The target is a DUF6883 domain-containing protein from Entotheonella: MKLPEGEKAMIPEGKLRNYCLNESHPRGRNKARVFRRALGVTADNPQLLERLIRQSAVEGDAVVLRQDAYGIYYRVELEVEGLHQRERLRTLWIIRHDEEVPRLISAFIV

The starting binder is a nanobody: EVQLVESGGGLVQAGGSLRLSCVASGIELDDNFVAWYRQPPGNERDWVATIDGDRIRYADSVKGRFTVSRDNAKNTLYLQMNSLEPEDTATYYCWDLGFEIWGQGTLVTVSS

In silico complex, binder last:
């Protein structure tokens, strides 16, 4: 399936530079290193990753991970061409029940 | 290896208080999206509370009685539970969507 309202997907301010691509981030540093090695993307050039995440939100294969009283949680996967091989981009999203658009929680190469 | 470990559960009388802890190992709890759930005996796992960025939300059944907080120095997420009722009896779990992992759970039993 496709992520509902994926064309309106929201990427919270700072999510890419300060988390997904931050190689000094305590929780995300390993994921950030993989982005650099697999795609050549770093915090200095986040535009490629933003484009891929928005492509993921519109075109990627979505699965409902769970649904609860707070919201609906999605995992989306998209195959992308990396520097050396094809890579699988995984993005994680929430649609809060009091909102209508998906919000990015995390992105990483699997 | 990444894991979440809940603790602090136990037997408490109605009206009492407990403080649950969720300690992460292999990573630091620094992400803006973590949650508490509970599973009453014989029932499905229910949402309790979420930290979602700077937004904190609680299930209606616990609002005003439960408070989530975190201590980054100890890499720990907390659930302070006050004014406990027998209906709060459940195994409590923490969950981190950013890594798609659950803790093992800690049992809370509230007696009348």
């Amino acid at each position: 399936m496709k992520l509902p309202e994926g064309e309106k997907a929201m990427i919270p301010e700072g999510k890419l530079r300060n988390y997904c691509l931050n190689e000094s981030h305590p929780r995300g540093r390993n994921k950030a290193r993989v982005f650099r090695r697999a795609l050549g993307v770093t915090a200095d050039n986040p535009q490629l990753l933003e484009r891929l995440i928005r492509q993921s939100a519109v075109e990627g294969d979505a699965v409902v991970l769970r649904q609860d009283a707070y919201g609906i949680y999605y995992r989306v996967e998209l195959e992308v061409e990396g520097l050396h091989q094809r890579e699988r981009l995984r993005t994680l999203w929430i649609i809060r029940h009091d909102e209508e658009v998906p919000r990015l929680i995390s992105a990483f190469i699997v | 290896e990444v894991q979440l470990v809940e603790s602090g559960g136990g037997l408490v009388q109605a009206g009492g208080s407990l403080r649950l802890s969720c300690v992460a190992s292999g990573i630091e709890l620094d992400d803006n999206f973590v949650a508490w759930y509970r599973q009453p005996p014989g029932n499905e796992r229910d949402w309790v509370a979420t930290i979602d960025g700077d937004r904190i939300r609680y299930a209606d059944s616990v609002k005003g009685r439960f408070t989530v907080s975190r201590d980054n120095a100890k890499n720990t997420l907390y659930l302070q539970m006050n004014s406990l009722e027998p209906e709060d009896t459940a195994t409590y779990y923490c969950w981190d969507l950013g890594f798609e992992i659950w803790g093992q759970g800690t049992l809370v039993t509230v007696s009348s």

The site spans target strands bearing hydrophobic residues (Y73, L92, I94, I105) and charged ones (R66, D68, R75, R90, R96). Around them lie helical K15, Y19 and K31, and loops carrying H25, R27, Y70 and D98. Numbering is sequential along each chain, with no antibody scheme.

All structures and binding effects here are computed, and none has been tested experimentally. Each step mutates the baseline, the best design so far.

## Step 1: Positions 52 and 96

What do D52->Y in CDR2 and D96->T in CDR3 do?

Result: The pair is predicted to be highly deleterious. Binder D52 normally hydrogen-bonds to target Y70 and forms a salt bridge with target R96, while binder D96 has no consistent contact. The mutant cannot be placed reliably, and the mutations' effects cannot be separated.

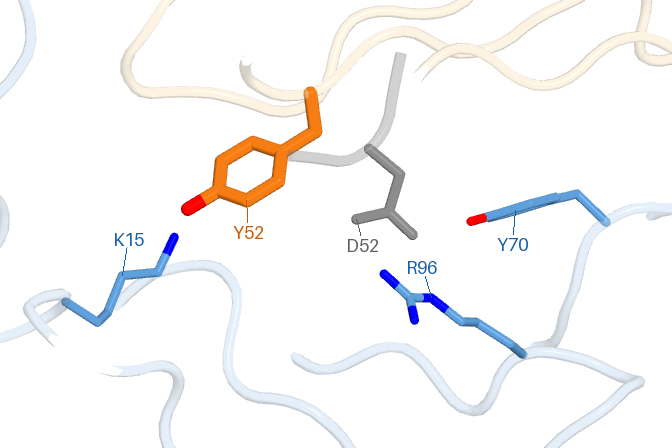
D52->Y overlaid on the earlier pose near target K15, Y70 and R96, with old side chains gray, new ones orange and target residues blue. Only one of the repeated predictions is pictured each time, with dashes for its possible hydrogen bonds; the text follows the consensus of the predictions, so the two can differ.

## Step 2: Position 52

How does D52->R fare alone?

Result: It is predicted to impair binding severely, leaving no reliable pose. Arginine puts a positive charge where aspartate paired with target R96, so repulsion is a plausible cause.

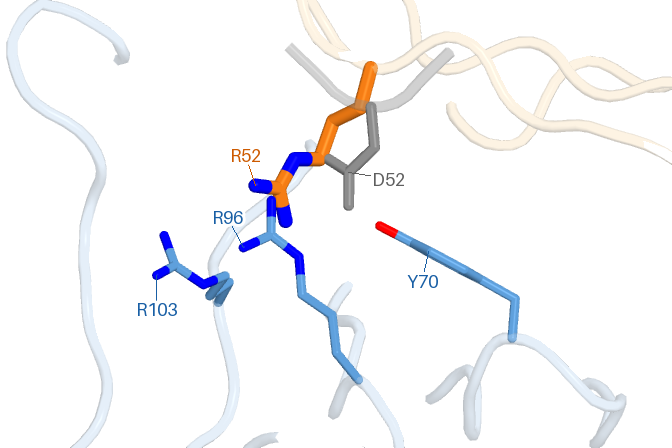
D52->R overlaid on the earlier pose near target Y70, R96 and R103.

## Step 3: Positions 52 and 55

What if D52->R comes with R55->Y, also in CDR2?

Result: This combination is predicted to be very damaging, again without a dependable pose. Tyrosine cannot replace binder R55's salt bridges to target D98 and E99, but D52->R is disruptive enough alone.

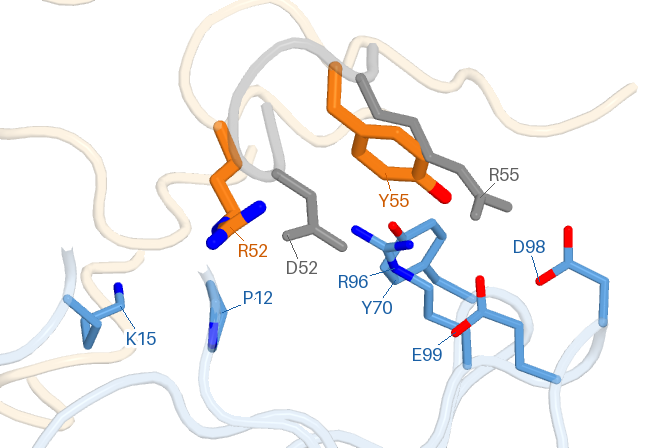
R55->Y and D52->R overlaid on the earlier pose near target Y70, R96, D98 and E99.

## Step 4: Positions 55 and 100

What about R55->Q with E100->Y in CDR3?

Result: Binding is predicted to suffer greatly, and no convincing complex emerges. Both mutations remove charges: binder R55 paired with the target's acidic loop, and binder E100 with target R75 and R90. Either loss could be responsible.

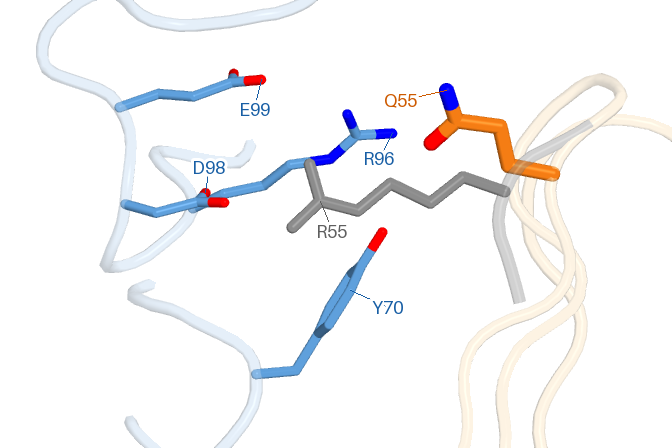
R55->Q near target Y70, R96, D98 and E99.

## Step 5: Positions 29 and 31

How do L29->V and D31->L in CDR1 fare?

Result: Together they are predicted to improve binding and become the baseline. Binder position 29 still only grazes target R27, and leucine at 31 rests against R27 as aspartate did. Binder D30 newly contacts target Y19, suggesting that the loop settles differently, though neither mutation can take sole credit.

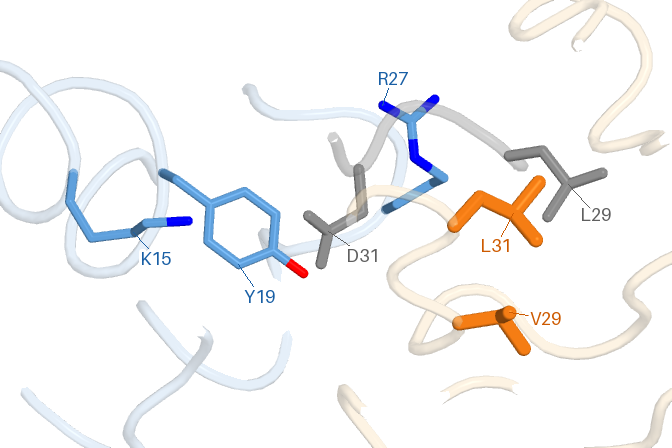
D31->L and L29->V near target K15, Y19 and R27.

## Step 6: Positions 28 and 52

What happens with E28->D in CDR1 and D52->E?

Result: The pair is predicted to be neutral and is not kept. Binder E52 preserves the hydrogen bond to target Y70 and the salt bridge to R96, supporting a need for an acid here. Binder E28 contacted target N30, whereas D28 engages Y19 and more of the R27 to K31 stretch. Binder L31 and N72 lose target R27, perhaps offsetting those gains.

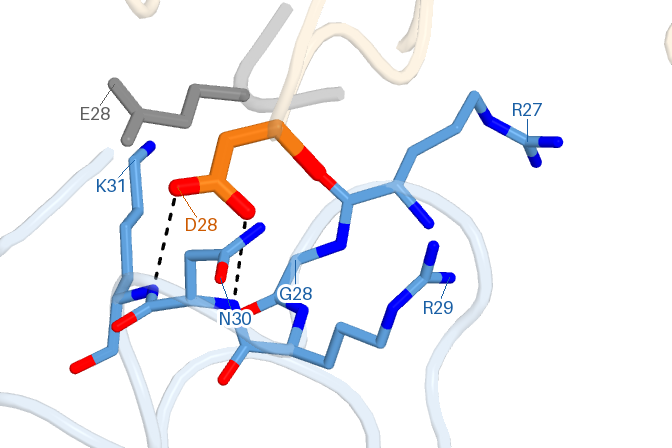
E28->D beside target R27, G28, R29, N30 and K31.

## Step 7: Position 50

What does T50->F do in CDR2?

Result: The mutation is predicted to be strongly deleterious, with no trustworthy pose. Binder T50 already sits against target Y70, and a phenyl ring probably needs more room than is available.

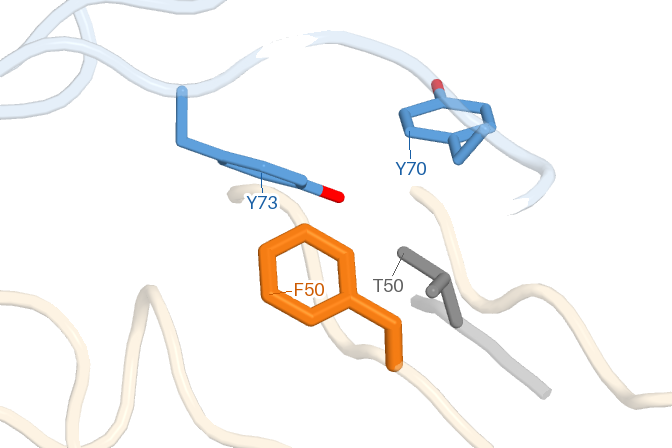
T50->F near target Y70 and Y73.

## Step 8: Position 99

How does F99->L fare in CDR3?

Result: It is predicted to be tolerated without benefit, so the baseline stands. Binder F99 leans on target K31, while leucine meets target R27, which binder L31 and N72 no longer touch. Either hydrophobic residue seems able to lie along a long basic side chain.

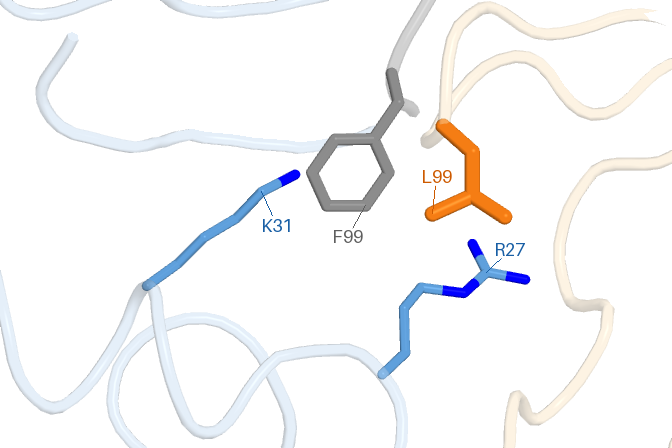
F99->L near target R27 and K31.

## Step 9: Position 55

What follows from R55->K?

Result: A large impairment of binding is predicted. Binder R55 lies against target R96, despite their like charges, and forms a salt bridge with target D98. Lysine holds no stable contact, and the pose shifts, rearranging CDR1 contacts and separating binder F33 from target Y70. Arginine's reach and flat guanidinium group may matter beyond its charge.

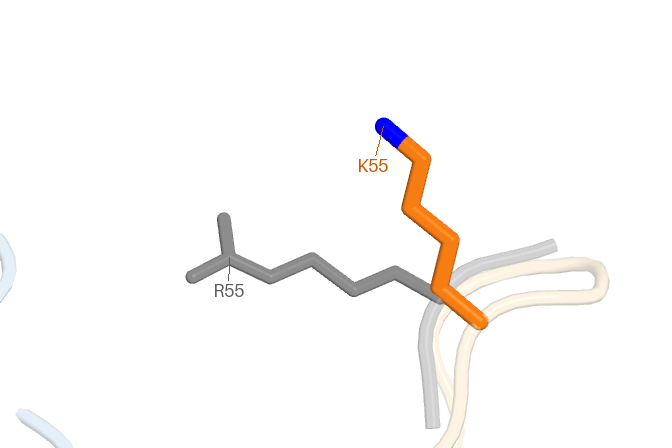
R55->K with the old binder overlaid on the new pose and no target residue near enough to draw.

## Step 10: Positions 30 and 31

What do D30->F and L31->F do in CDR1?

Result: These mutations are predicted to be beneficial and form the new baseline. Binder position 30 trades a hydrogen bond with target Y19 for packing against H25, a suitable partner for an aromatic ring. Binder F31 lacks leucine's contact with target R27. In CDR3, binder L97 gains target L92, and the G98 backbone hydrogen-bonds to target S106, so some benefit may be indirect.

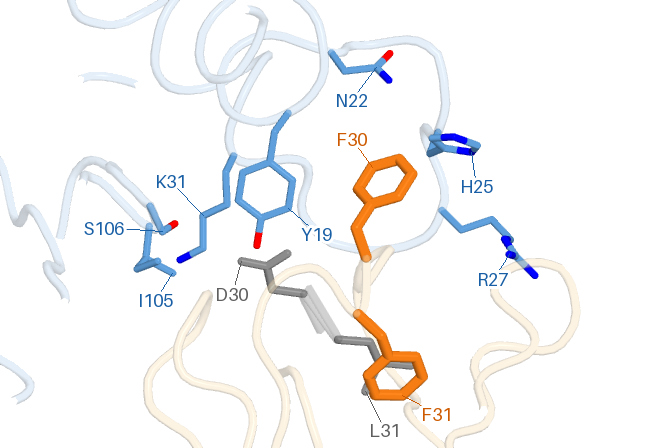
D30->F and L31->F near target Y19, H25, R27 and S106.

## Step 11: Positions 28 and 98

What if E28->D accompanies G98->N in CDR3?

Result: The pair is predicted to be highly damaging, and its pose is uncertain. Binder E28 only brushed the target's H25 loop, whereas binder G98 bonded to target S106 through its backbone. A side chain might disturb that close approach, but this step cannot assign blame.

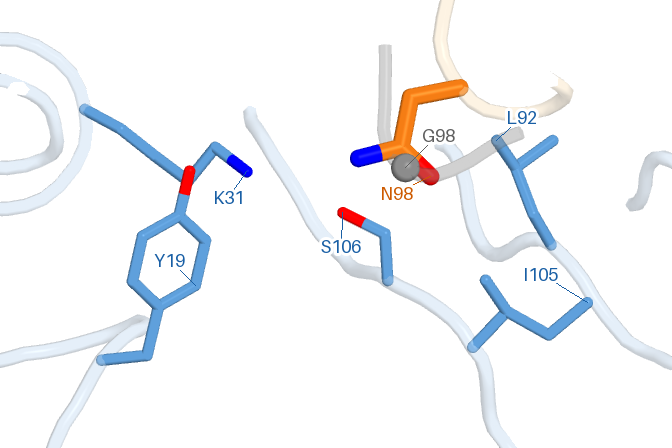
G98->N near target Y19, K31, L92, I105 and S106.

## Step 12: Positions 31 and 98

How does F31->D fare with G98->N?

Result: This is predicted to impair binding sharply. Binder D31 skims target Y19 and R27, where phenylalanine had no lasting contact. Binder N98 touches target L92 but lacks the bond to S106. Binder F99 loses target K31, and E100 loses R90 and L92, suggesting a disturbed CDR3.

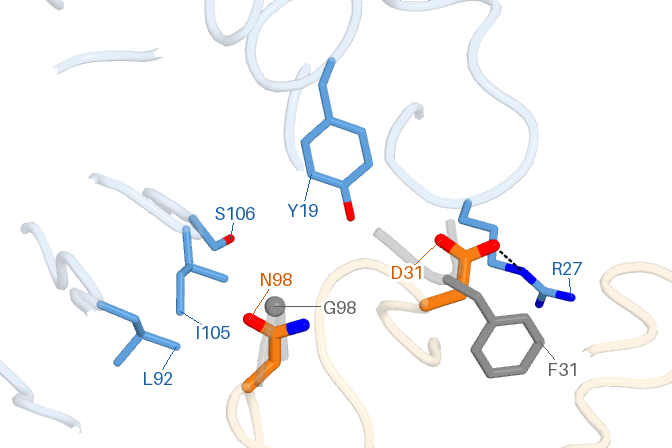
G98->N and F31->D near target Y19, R27, L92 and S106.

## Step 13: Positions 28 and 97

What comes of E28->D with L97->V in CDR3?

Result: The combination is predicted to be severely deleterious. Binder D28 gains a salt bridge with target R27, while V97 keeps target Y73 and I105 but loses L92. The pose shifts, bringing binder F31 against target K15, N18 and Y19. Binder G98 loses target S106 and F99 loses K31, and the CDR1 gains apparently do not compensate.

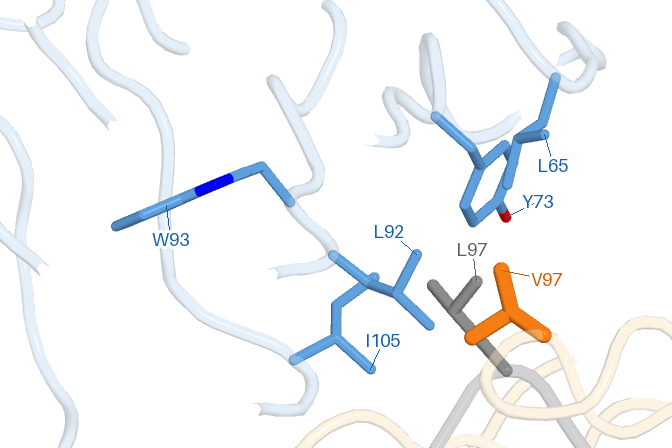
L97->V near target L65, Y73, L92 and I105.

## Step 14: Position 97

What does L97->V do alone?

Result: It is predicted to be advantageous and joins the baseline. Valine again keeps target Y73 and I105 and gives up L92, while binder R55 loses target Y70 and E100 loses L65. These contacts do not explain the gain. The comparison implicates E28->D in step 13, although that mutation was tolerated alongside D52->E on an earlier baseline.

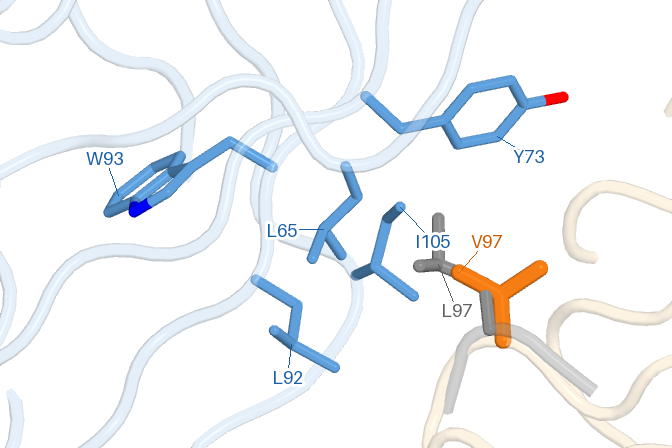
L97->V near target L65, Y73, L92, W93 and I105.

## Step 15: Position 98

How does G98->N fare by itself?

Result: Alone, it is predicted to be very damaging. Binder N98 still hydrogen-bonds to target S106, but neighboring V97 loses target Y73 and F99 loses K31. Binder N32 also loses its hydrogen bond to target K15. Glycine's small size or flexibility probably lets CDR3 seat properly, which may also explain steps 11 and 12.

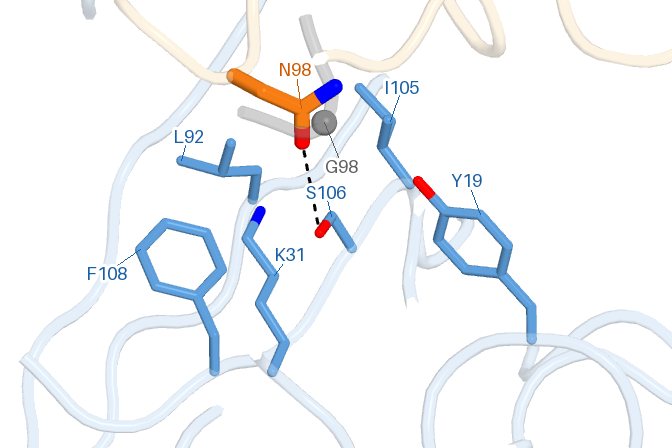
G98->N near target K31, L92, I105, S106 and F108.

## Step 16: Positions 57 and 98

What happens when R57->K in CDR2 accompanies G98->N?

Result: The pair is predicted to impair binding greatly and is not kept. Binder K57 contacts target Y70 as arginine did. Binder N98 reaches target L92 and S106, but V97 loses Y73, N32 loses K15 and E100 loses R90. The resemblance to step 15 points toward G98->N, leaving lysine's own effect unknown.

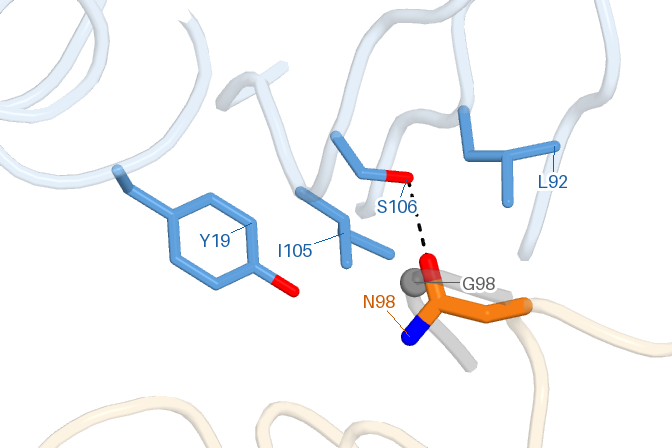
G98->N near target Y19, L92, I105 and S106.

## The overall best design

The design from step 14 carries L29->V, D30->F, D31->F and L97->V relative to the start. It is predicted to bind far better, with a confidently modeled interface.

Its sequence is: EVQLVESGGGLVQAGGSLRLSCVASGIEVFFNFVAWYRQPPGNERDWVATIDGDRIRYADSVKGRFTVSRDNAKNTLYLQMNSLEPEDTATYYCWDVGFEIWGQGTLVTVSS

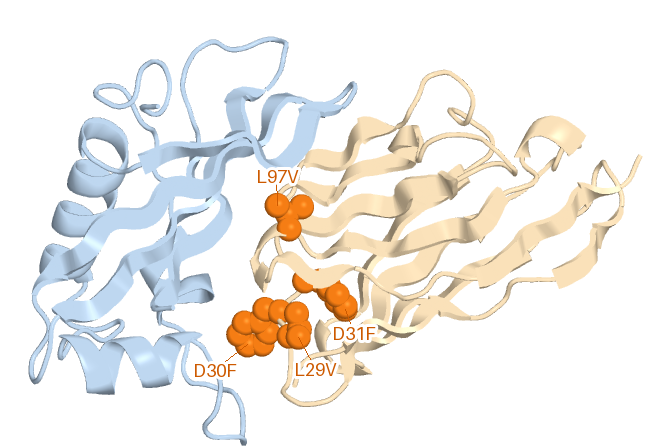
The final complex, with the target pale blue, the binder pale orange and side chains that differ from the start as orange spheres.

## What this target wants

The predictions favor a hydrophobic center, with binder F33, W95 and V97 covering target Y73 and, among them, I94 and I105. Valine is preferred to leucine at binder 97. Framework Y37, W47 and W102 extend the interface across the target's R66 to Y70 stretch, though none was varied.

Around target Y70 and R96, the models favor a small residue at binder 50, an acid at 52 and arginine at 55, which reaches target D98. In CDR3 they favor glycine at 98 beside target S106 and accept phenylalanine or leucine at 99. Binder E100 pairs with target R75 and R90, although its contribution was never isolated. CDR1 does better with V29, F30 and F31 as a set, with F30 against target Y19 and H25.

The predictions argue against bulk at binder 50, a positive charge at 52, lysine at 55 and asparagine at 98. They also disfavor aspartate at 28 in the final background, where its extra contacts come with a shifted pose.